# A nanobody against a bacterial DUF1801 domain-containing protein

The surface this nanobody covered on its target, a bacterial DUF1801 domain-containing protein, combined a charged loop with a helical stretch, where a tryptophan lay among small nonpolar and acidic side chains. All structures and outcomes here were predicted by a model and remain plausible but unmeasured.

Target sequence: MSDWRALSDALVHVIRRALPEAREEVKWKAPSFAVDGRHLVTLMRPKNGGARVVFHRGVDASDTKTGQRLLPDADRLVWATDQRAHVAFGTVAEVEEAAGWLEALCRDWVAALNQRGTDT

Starting nanobody: EVQLVESGGGLVQPGGSLRLSCAASGFAFSFYRMSWVRQAPGKGLEWVATISSRSDTIDYVDSVKGRFTISRDNAKKSLYLQMNSLRAEDTAVYYCAKLELLTNRISSRGQGTLVTVSS

Structure prediction before any mutation:
């Protein structure tokens, strides 16, 4: 399992390519990407090692748990709400192999939020 | 470039068995759902089975349940279909298919391997 700094740097590199207009900040002690003033993609350091990429629609969002998830199926995603999910990575090699997959997921997350007209 | 190469097809008698293989390259195989689909002579594509990226969700069309087993080896970038108790209606060209990230639509498939079940 790669250390947090190496995983974080590799993930940030991939997400920058997917979301070139996103603003990067540190939120919750980790890199976070804001689109149109809302943080939508945020890294998280798990207690048991590795890294998570969290897809969400910001703090204070009124998320639902109806089963009507924002994206229909990405089987590596773990859903906490209909509008909050994460994917986990253990090694830099895994991030590099999955770079195209992760870029597509980032773009689709942002597009799905724009299509619903609920970009709050 | 995405490449999918099926093998293991052939002529077999009813009740027989075959094991199909699919070698994948040019994409992050371990992150994608994969399917077997088939096309009988003169018919459209029929979905056969789907396996999740980590093999923890597996679905089959009803007509093959209990007879076919889909599996994958992510280290070898390979997809498999073990076909037992074969019937004449299983005669088809079998295709290995990579699914789109967010849908059940096929984004790529191979050239196929022919399975003929005949006396």
């Amino acid at each position: 399992m790669s250390d947090w700094r190496a995983l974080s740097d590799a993930l940030v590199h991939v997400i920058r390519r997917a979301l070139p207009e996103a603003r990067e900040e540190v939120k919750w002690k980790a890199p976070s990407f804001a689109v149109d003033g809302r943080h939508l993609v945020t890294l998280m350091r798990p207690k048991n090692g590795g890294a998570r990429v969290v897809f969400h629609r910001g703090v204070d969002a009124s998320d639902t748990k109806t089963g009507q998830r924002l994206l229909p199926d990405a089987d590596r995603l773990v859903w906490a709400t209909d509008q909050r999910a994460h994917v986990a990575f253990g090694t830099v090699a895994e991030v590099e192999e999955a770079a195209g997959w992760l870029e597509a997921l980032c773009r689709d997350w942002v597009a799905a939020l724009n299509q619903r007209g609920t970009d709050t | 470039e995405v490449q999918l190469v099926e093998s293991g097809g052939g002529l077999v008698q009813p009740g027989g068995s075959l094991r199909l293989s699919c070698a994948a390259s040019g994409f992050a195989f371990s992150f994608y759902r994969m399917s077997w689909v088939r096309q009988a002579p003169g018919k459209g594509l029929e979905w056969v089975a789907t396996i999740s990226s980590r093999s923890d969700t597996i679905d089959y069309v009803d007509s093959v349940k209990g007879r076919f087993t889909i599996s994958r080896d992510n280290a070898k970038k390979s997809l498999y279909l073990q076909m037992n108790s074969l019937r004449a209606e299983d005669t088809a060209v079998y295709y290995c298919a990579k699914l789109e990230l967010l849908t059940n639509r096929i984004s790529s498939r191979g050239q196929g391997t022919l399975v003929t079940v005949s006396s």

Numbering is sequential along each chain. Initially, the binder's F31 in CDR1 nestled among target R76, F89, E94, A98 and W101. CDR2 met target D75 and R76, while CDR3 reached target P72, W101 and D108.

## 1. F to N at position 29

This CDR1 mutation left the ranking about the same. The phenylalanine had only grazed target E97, and the variant could not be placed reliably, so contacts offered no explanation. The starting design remained the running best.

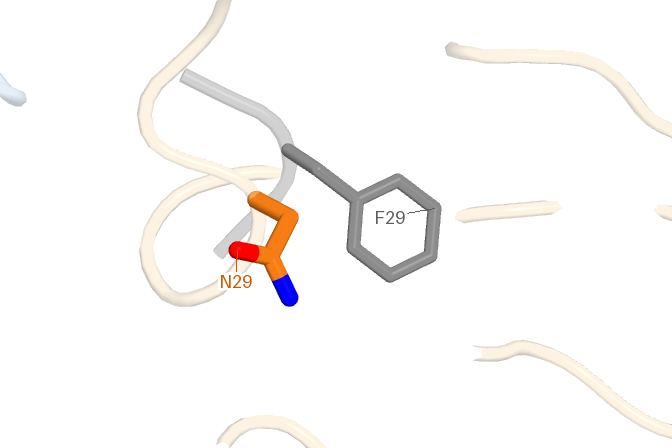
F to N at position 29, old side chain gray and new orange, with no target residue (blue in other close-ups) near enough to draw. Each close-up shows one of several predicted models, with close polar atoms joined by dashes; the description keeps to bonds found in a majority of the models.

## 2. L to M at position 101

With methionine here in CDR3, predicted affinity increased. Leucine had rested against target W101 alone, whereas methionine also reached A104 and L105. Its longer, flexible side chain probably suited this nonpolar helical patch. The variant became the running best.

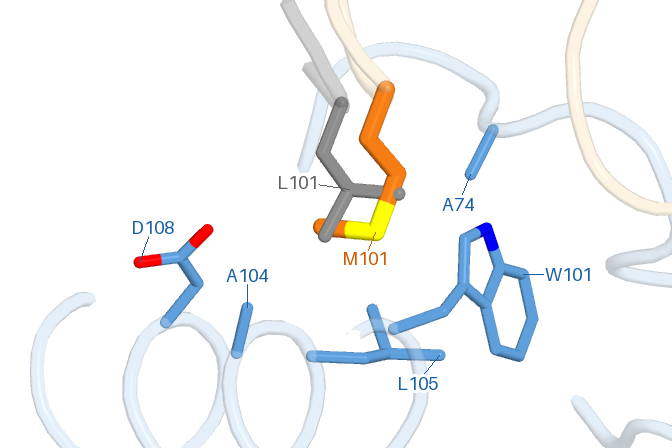
L to M at position 101, beside target W101, A104 and L105.

## 3. A to L at position 28, L to I at position 102

This pair ranked far lower and was dropped. Binder A28 had touched target E97 and A98, and binder L102 had touched target P72 and A74. No dependable pose emerged afterwards. Extra bulk in CDR1 or altered branching in CDR3 could have been responsible.

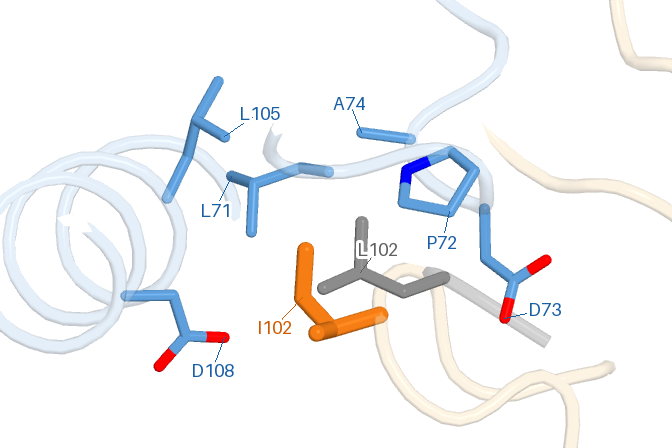
L to I at position 102, near target P72, A74 and D108.

## 4. L to H at position 102

Histidine was predicted to be helpful and joined the running best. Where leucine had simply leaned on target P72 and A74, histidine kept the P72 contact and hydrogen-bonded to D108 and the backbone of P72 and D73. A ring that can donate and accept hydrogen bonds seemed well matched to this polar edge. Binder M101, meanwhile, traded target A104 for A74.

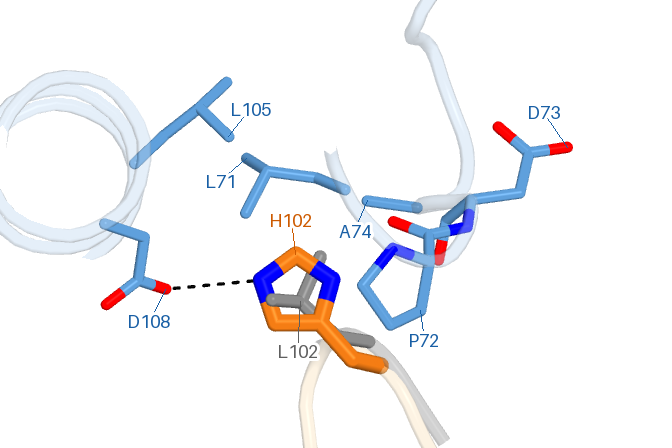
L to H at position 102, with target P72, D73 and D108.

## 5. A to D at position 28, F to L at position 31

Predicted affinity decreased sharply with these CDR1 mutations, and neither was kept. The new pose was uncertain. Aspartate may have been repelled by target E97, or leucine may have filled less of the phenylalanine's pocket around target F89 and W101.

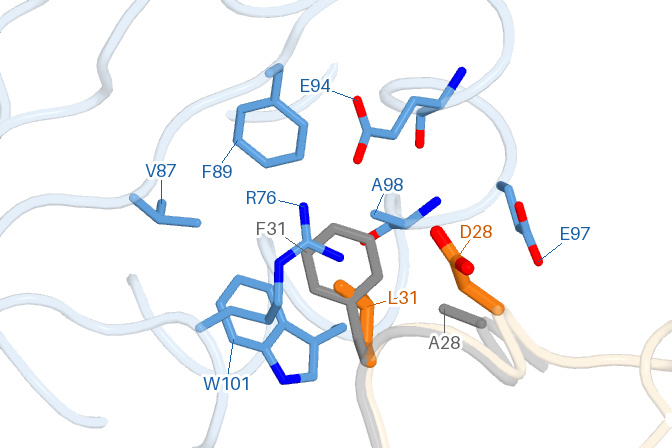
A to D at position 28 and F to L at position 31, overlaid on the earlier pose beside target F89, E97 and W101.

## 6. S to T at position 53, M to V at position 101

The variant ranked far below the running best. In CDR2, threonine preserved serine's hydrogen bonds to target D75. The shorter valine held target W101 and L105 but lost A74, and binder H102 lost both bonds to the target loop's backbone. That pointed toward CDR3, though neither mutation was tested alone.

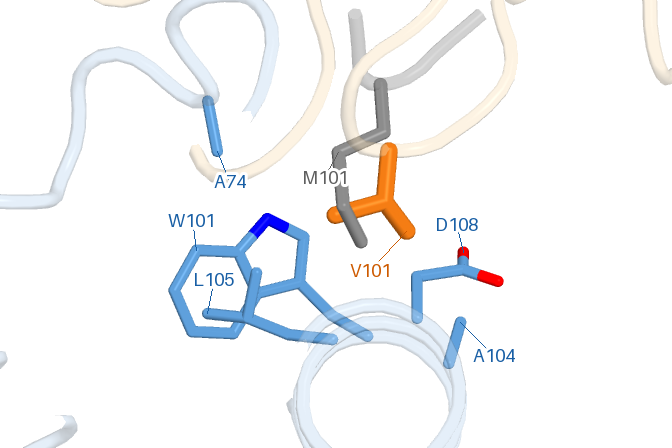
M to V at position 101, among target A74, W101 and L105.

## 7. R to K at position 54, M to G at position 101

Together these were predicted to be very harmful, and were discarded. In CDR2, lysine lost arginine's packing against target R76 while keeping a positive charge beside it. Glycine gave up methionine's contacts with target A74, W101 and L105, and binder H102 let go of target P72. Either mutation could have contributed.

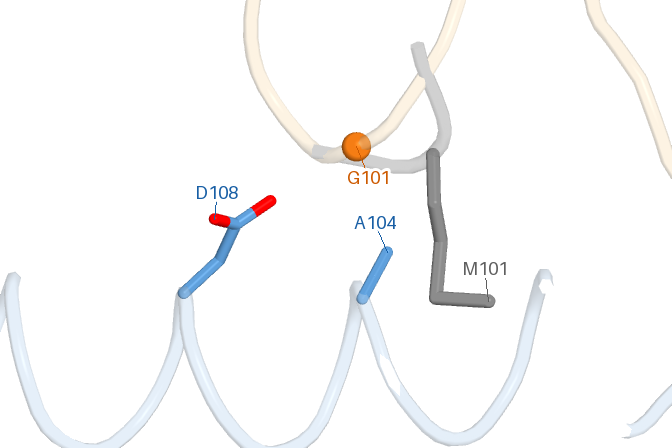
M to G at position 101, with the old binder laid onto the new pose near target A104 and D108.

## 8. F to Y at position 31, S to T at position 53

This combination ranked lower, so the running best stood. Tyrosine added hydrogen bonds to target R76 and, through its backbone, W101, but lost E94. Threonine kept the bonds to target D75, while binder H102 lost its bond to target D73. Perhaps burying a hydroxyl carried a cost, but the round could not separate the two mutations.

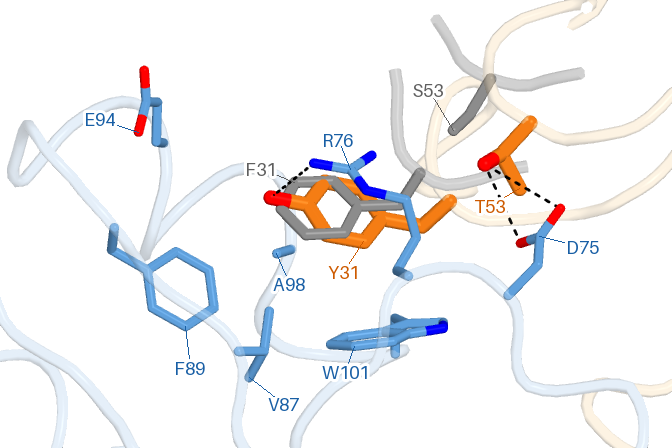
F to Y at position 31 and S to T at position 53, with target D75, R76, F89 and W101.

## 9. S to H at position 52, H to L at position 102

Predicted affinity hardly moved, and the pair was not adopted. In CDR2, histidine hydrogen-bonded to target D75, which serine had only brushed. Leucine replaced the hydrogen bonds of binder H102 with packing against target A74 and D108. Given round 4, a gain at position 52 may have offset a loss at 102.

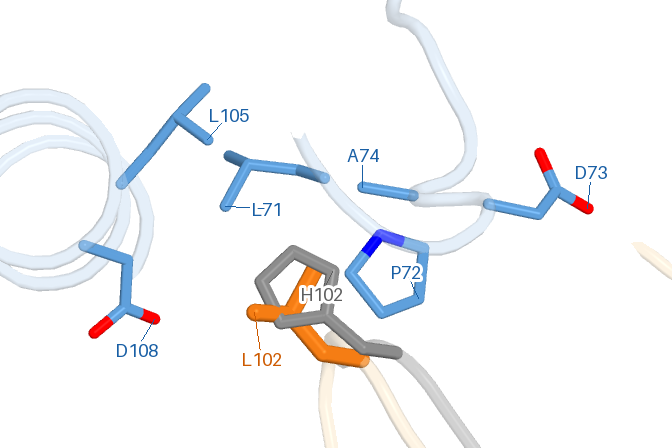
H to L at position 102, near target P72, A74 and D108.

## 10. M to G at position 101

On its own, glycine decreased predicted affinity and was rejected. Lacking a side chain, it merely skimmed target D73, A74 and W101, and binder H102 again lost target P72. New hydrogen bonds from CDR1 apparently could not make up for the missing nonpolar packing.

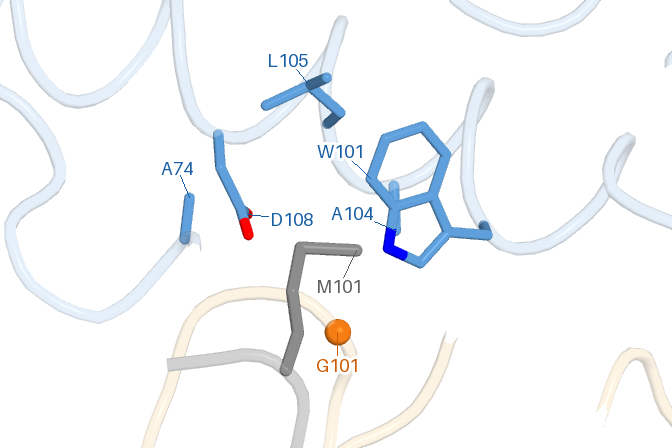
M to G at position 101, beside target A74, W101 and L105.

## 11. M to Y at position 101

Tyrosine ranked lower, so methionine stayed. The ring covered the nonpolar patch and hydrogen-bonded to target D108, but binder H102 lost its bonds to target P72, D73 and D108. The larger residue seemed to make its contacts at its neighbour's expense.

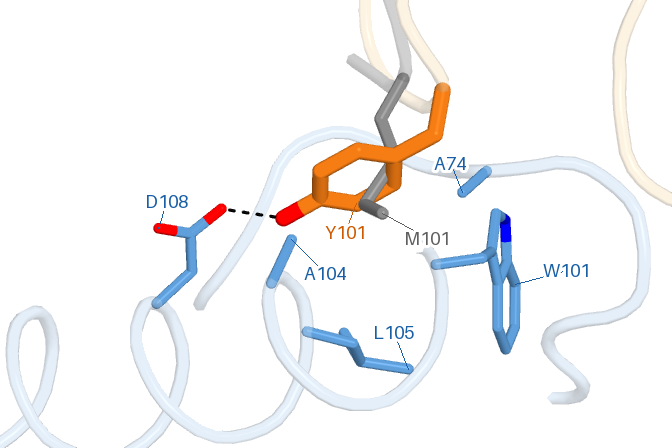
M to Y at position 101, with target W101, A104, L105 and D108.

## 12. R to L at position 54, T to G at position 103

This pair ranked higher and became the running best. Leucine still lay against target R76, but without arginine's like charge, and binder R33 gained a salt bridge to target D75. In CDR3, threonine had made no stable contact, and glycine scarcely reached target D73. Relief of repulsion was a plausible reason, although added loop flexibility could also have mattered.

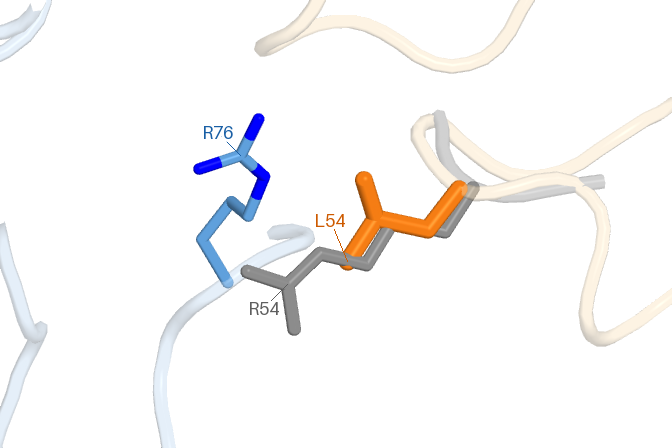
R to L at position 54, next to target R76.

## 13. A to Y at position 28

Predicted affinity decreased steeply, and alanine was retained. It had sat against target E97, while the tyrosine variant had no trustworthy placement. Together with rounds 3 and 5, this suggested little room at this CDR1 position.

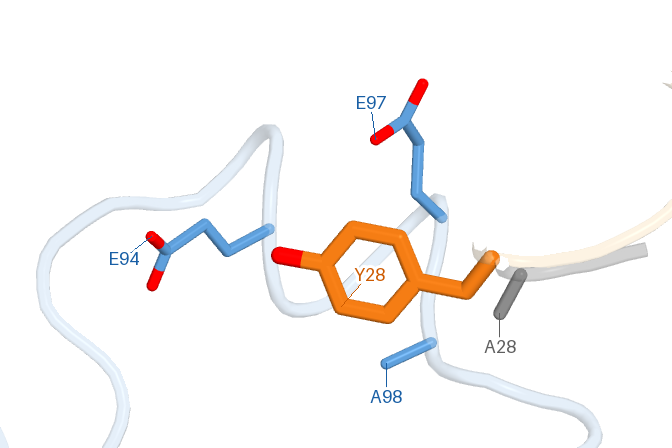
A to Y at position 28, near target E94, E97 and A98.

## 14. M to I at position 101

Isoleucine was predicted to be harmless, but did not displace the running best. It kept contact with target W101, A104 and L105 and added D108, while the salt bridge from binder R33 and the bond from binder H102 to target P72 disappeared. Gains and losses may have balanced for this similarly sized nonpolar residue.

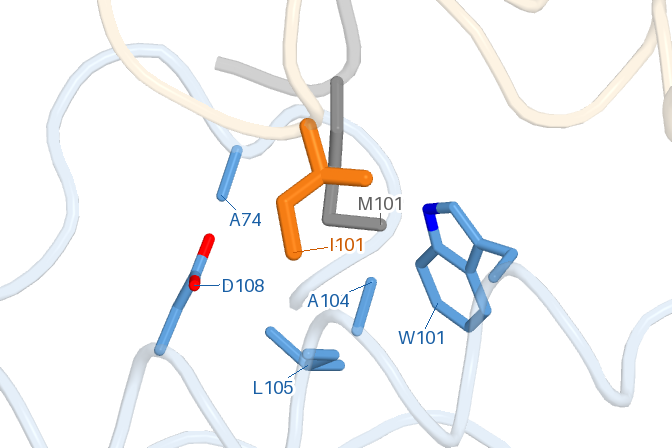
M to I at position 101, among target W101, A104, L105 and D108.

## 15. F to K at position 31

Lysine ranked far lower and was set aside. Phenylalanine had filled the pocket lined by target F89, A98 and W101, and the variant's pose was unresolved. A positive charge was probably a poor substitute for an aromatic ring there, especially beside target R76.

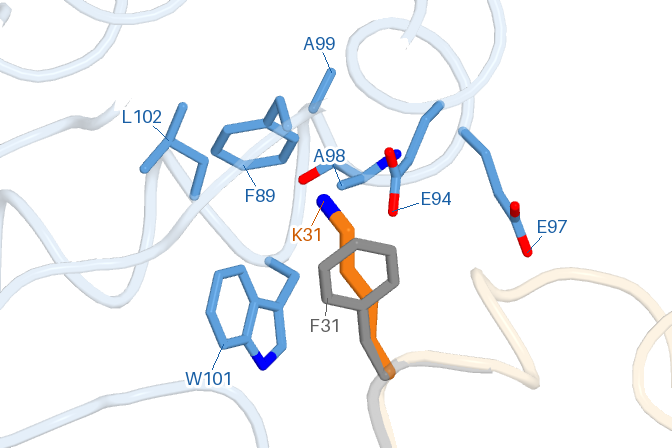
F to K at position 31, overlaid on the earlier pose with target F89, A98 and W101.

## 16. Y to M at position 32, R to K at position 33

These CDR1 mutations increased predicted affinity, and both entered the running best. Yet methionine made only glancing contact with target W101, where tyrosine had packed, and lysine stayed against target D75 without arginine's salt bridge. Binder F31 also lost target E94. The contacts did not explain the gain.

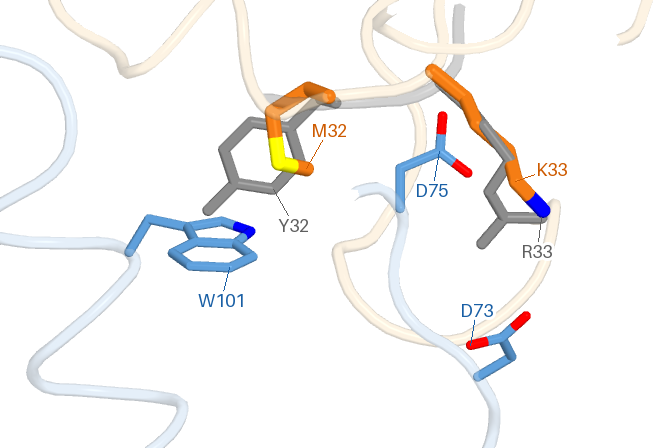
Y to M at position 32 and R to K at position 33, with target D73, D75 and W101.

## 17. S to E at position 30

Glutamate was predicted to be strongly harmful and was not kept. This CDR1 serine had hydrogen-bonded to target E97 through both side chain and backbone. Glutamate lost those bonds and set a negative charge beside E97, which also lost contact with binder A28 and F29. Repulsion and lost contacts likely outweighed a new salt bridge to E97 from the binder's framework residue K77.

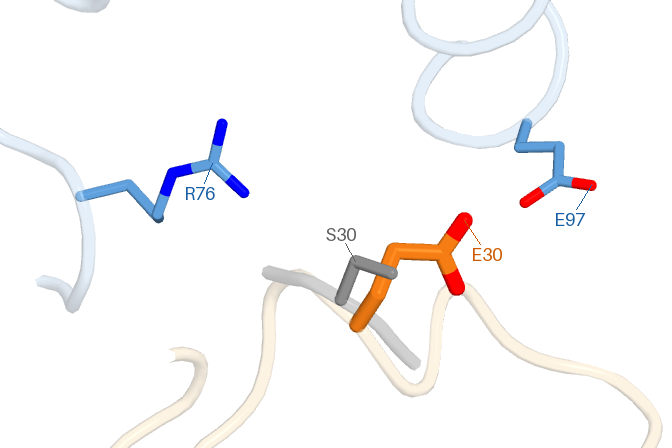
S to E at position 30, beside target R76 and E97.

## The final design and what the target wants

The design from round 16 was the overall best and ranked far higher than the start. It carried the new residues M32, K33, L54, M101, H102 and G103, and its interface was predicted with confidence.

Final nanobody: EVQLVESGGGLVQPGGSLRLSCAASGFAFSFMKMSWVRQAPGKGLEWVATISSLSDTIDYVDSVKGRFTISRDNAKKSLYLQMNSLRAEDTAVYYCAKLEMHGNRISSRGQGTLVTVSS

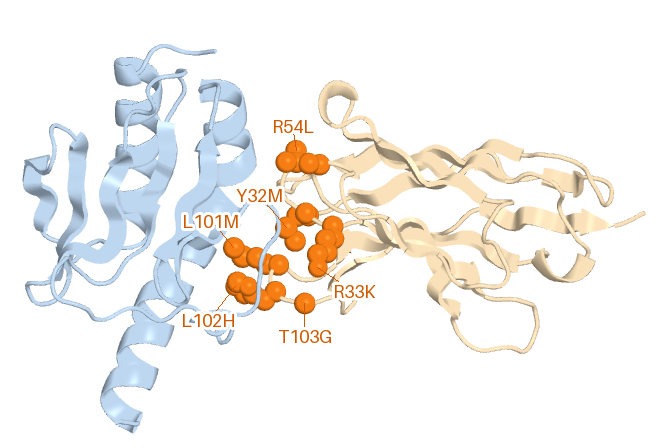
The final complex, target pale blue and binder pale orange, with side chains that differ from the start as orange spheres.

In CDR1, the predictions favored phenylalanine at position 31, in the pocket by target F89 and W101, with a small A28 and a hydrogen-bonding S30 against target E97. In CDR2, S53 bonded to target D75 and an uncharged L54 met target R76, although L54 was favored only together with G103, as M32 was with K33. In CDR3, they favored a medium-sized nonpolar residue at 101, methionine or isoleucine, against the target helix, and histidine at 102 to bridge the target's loop backbone and D108.

They argued against bulk at binder position 28, negative charge beside target E97, lysine at 31, and either glycine or tyrosine at 101.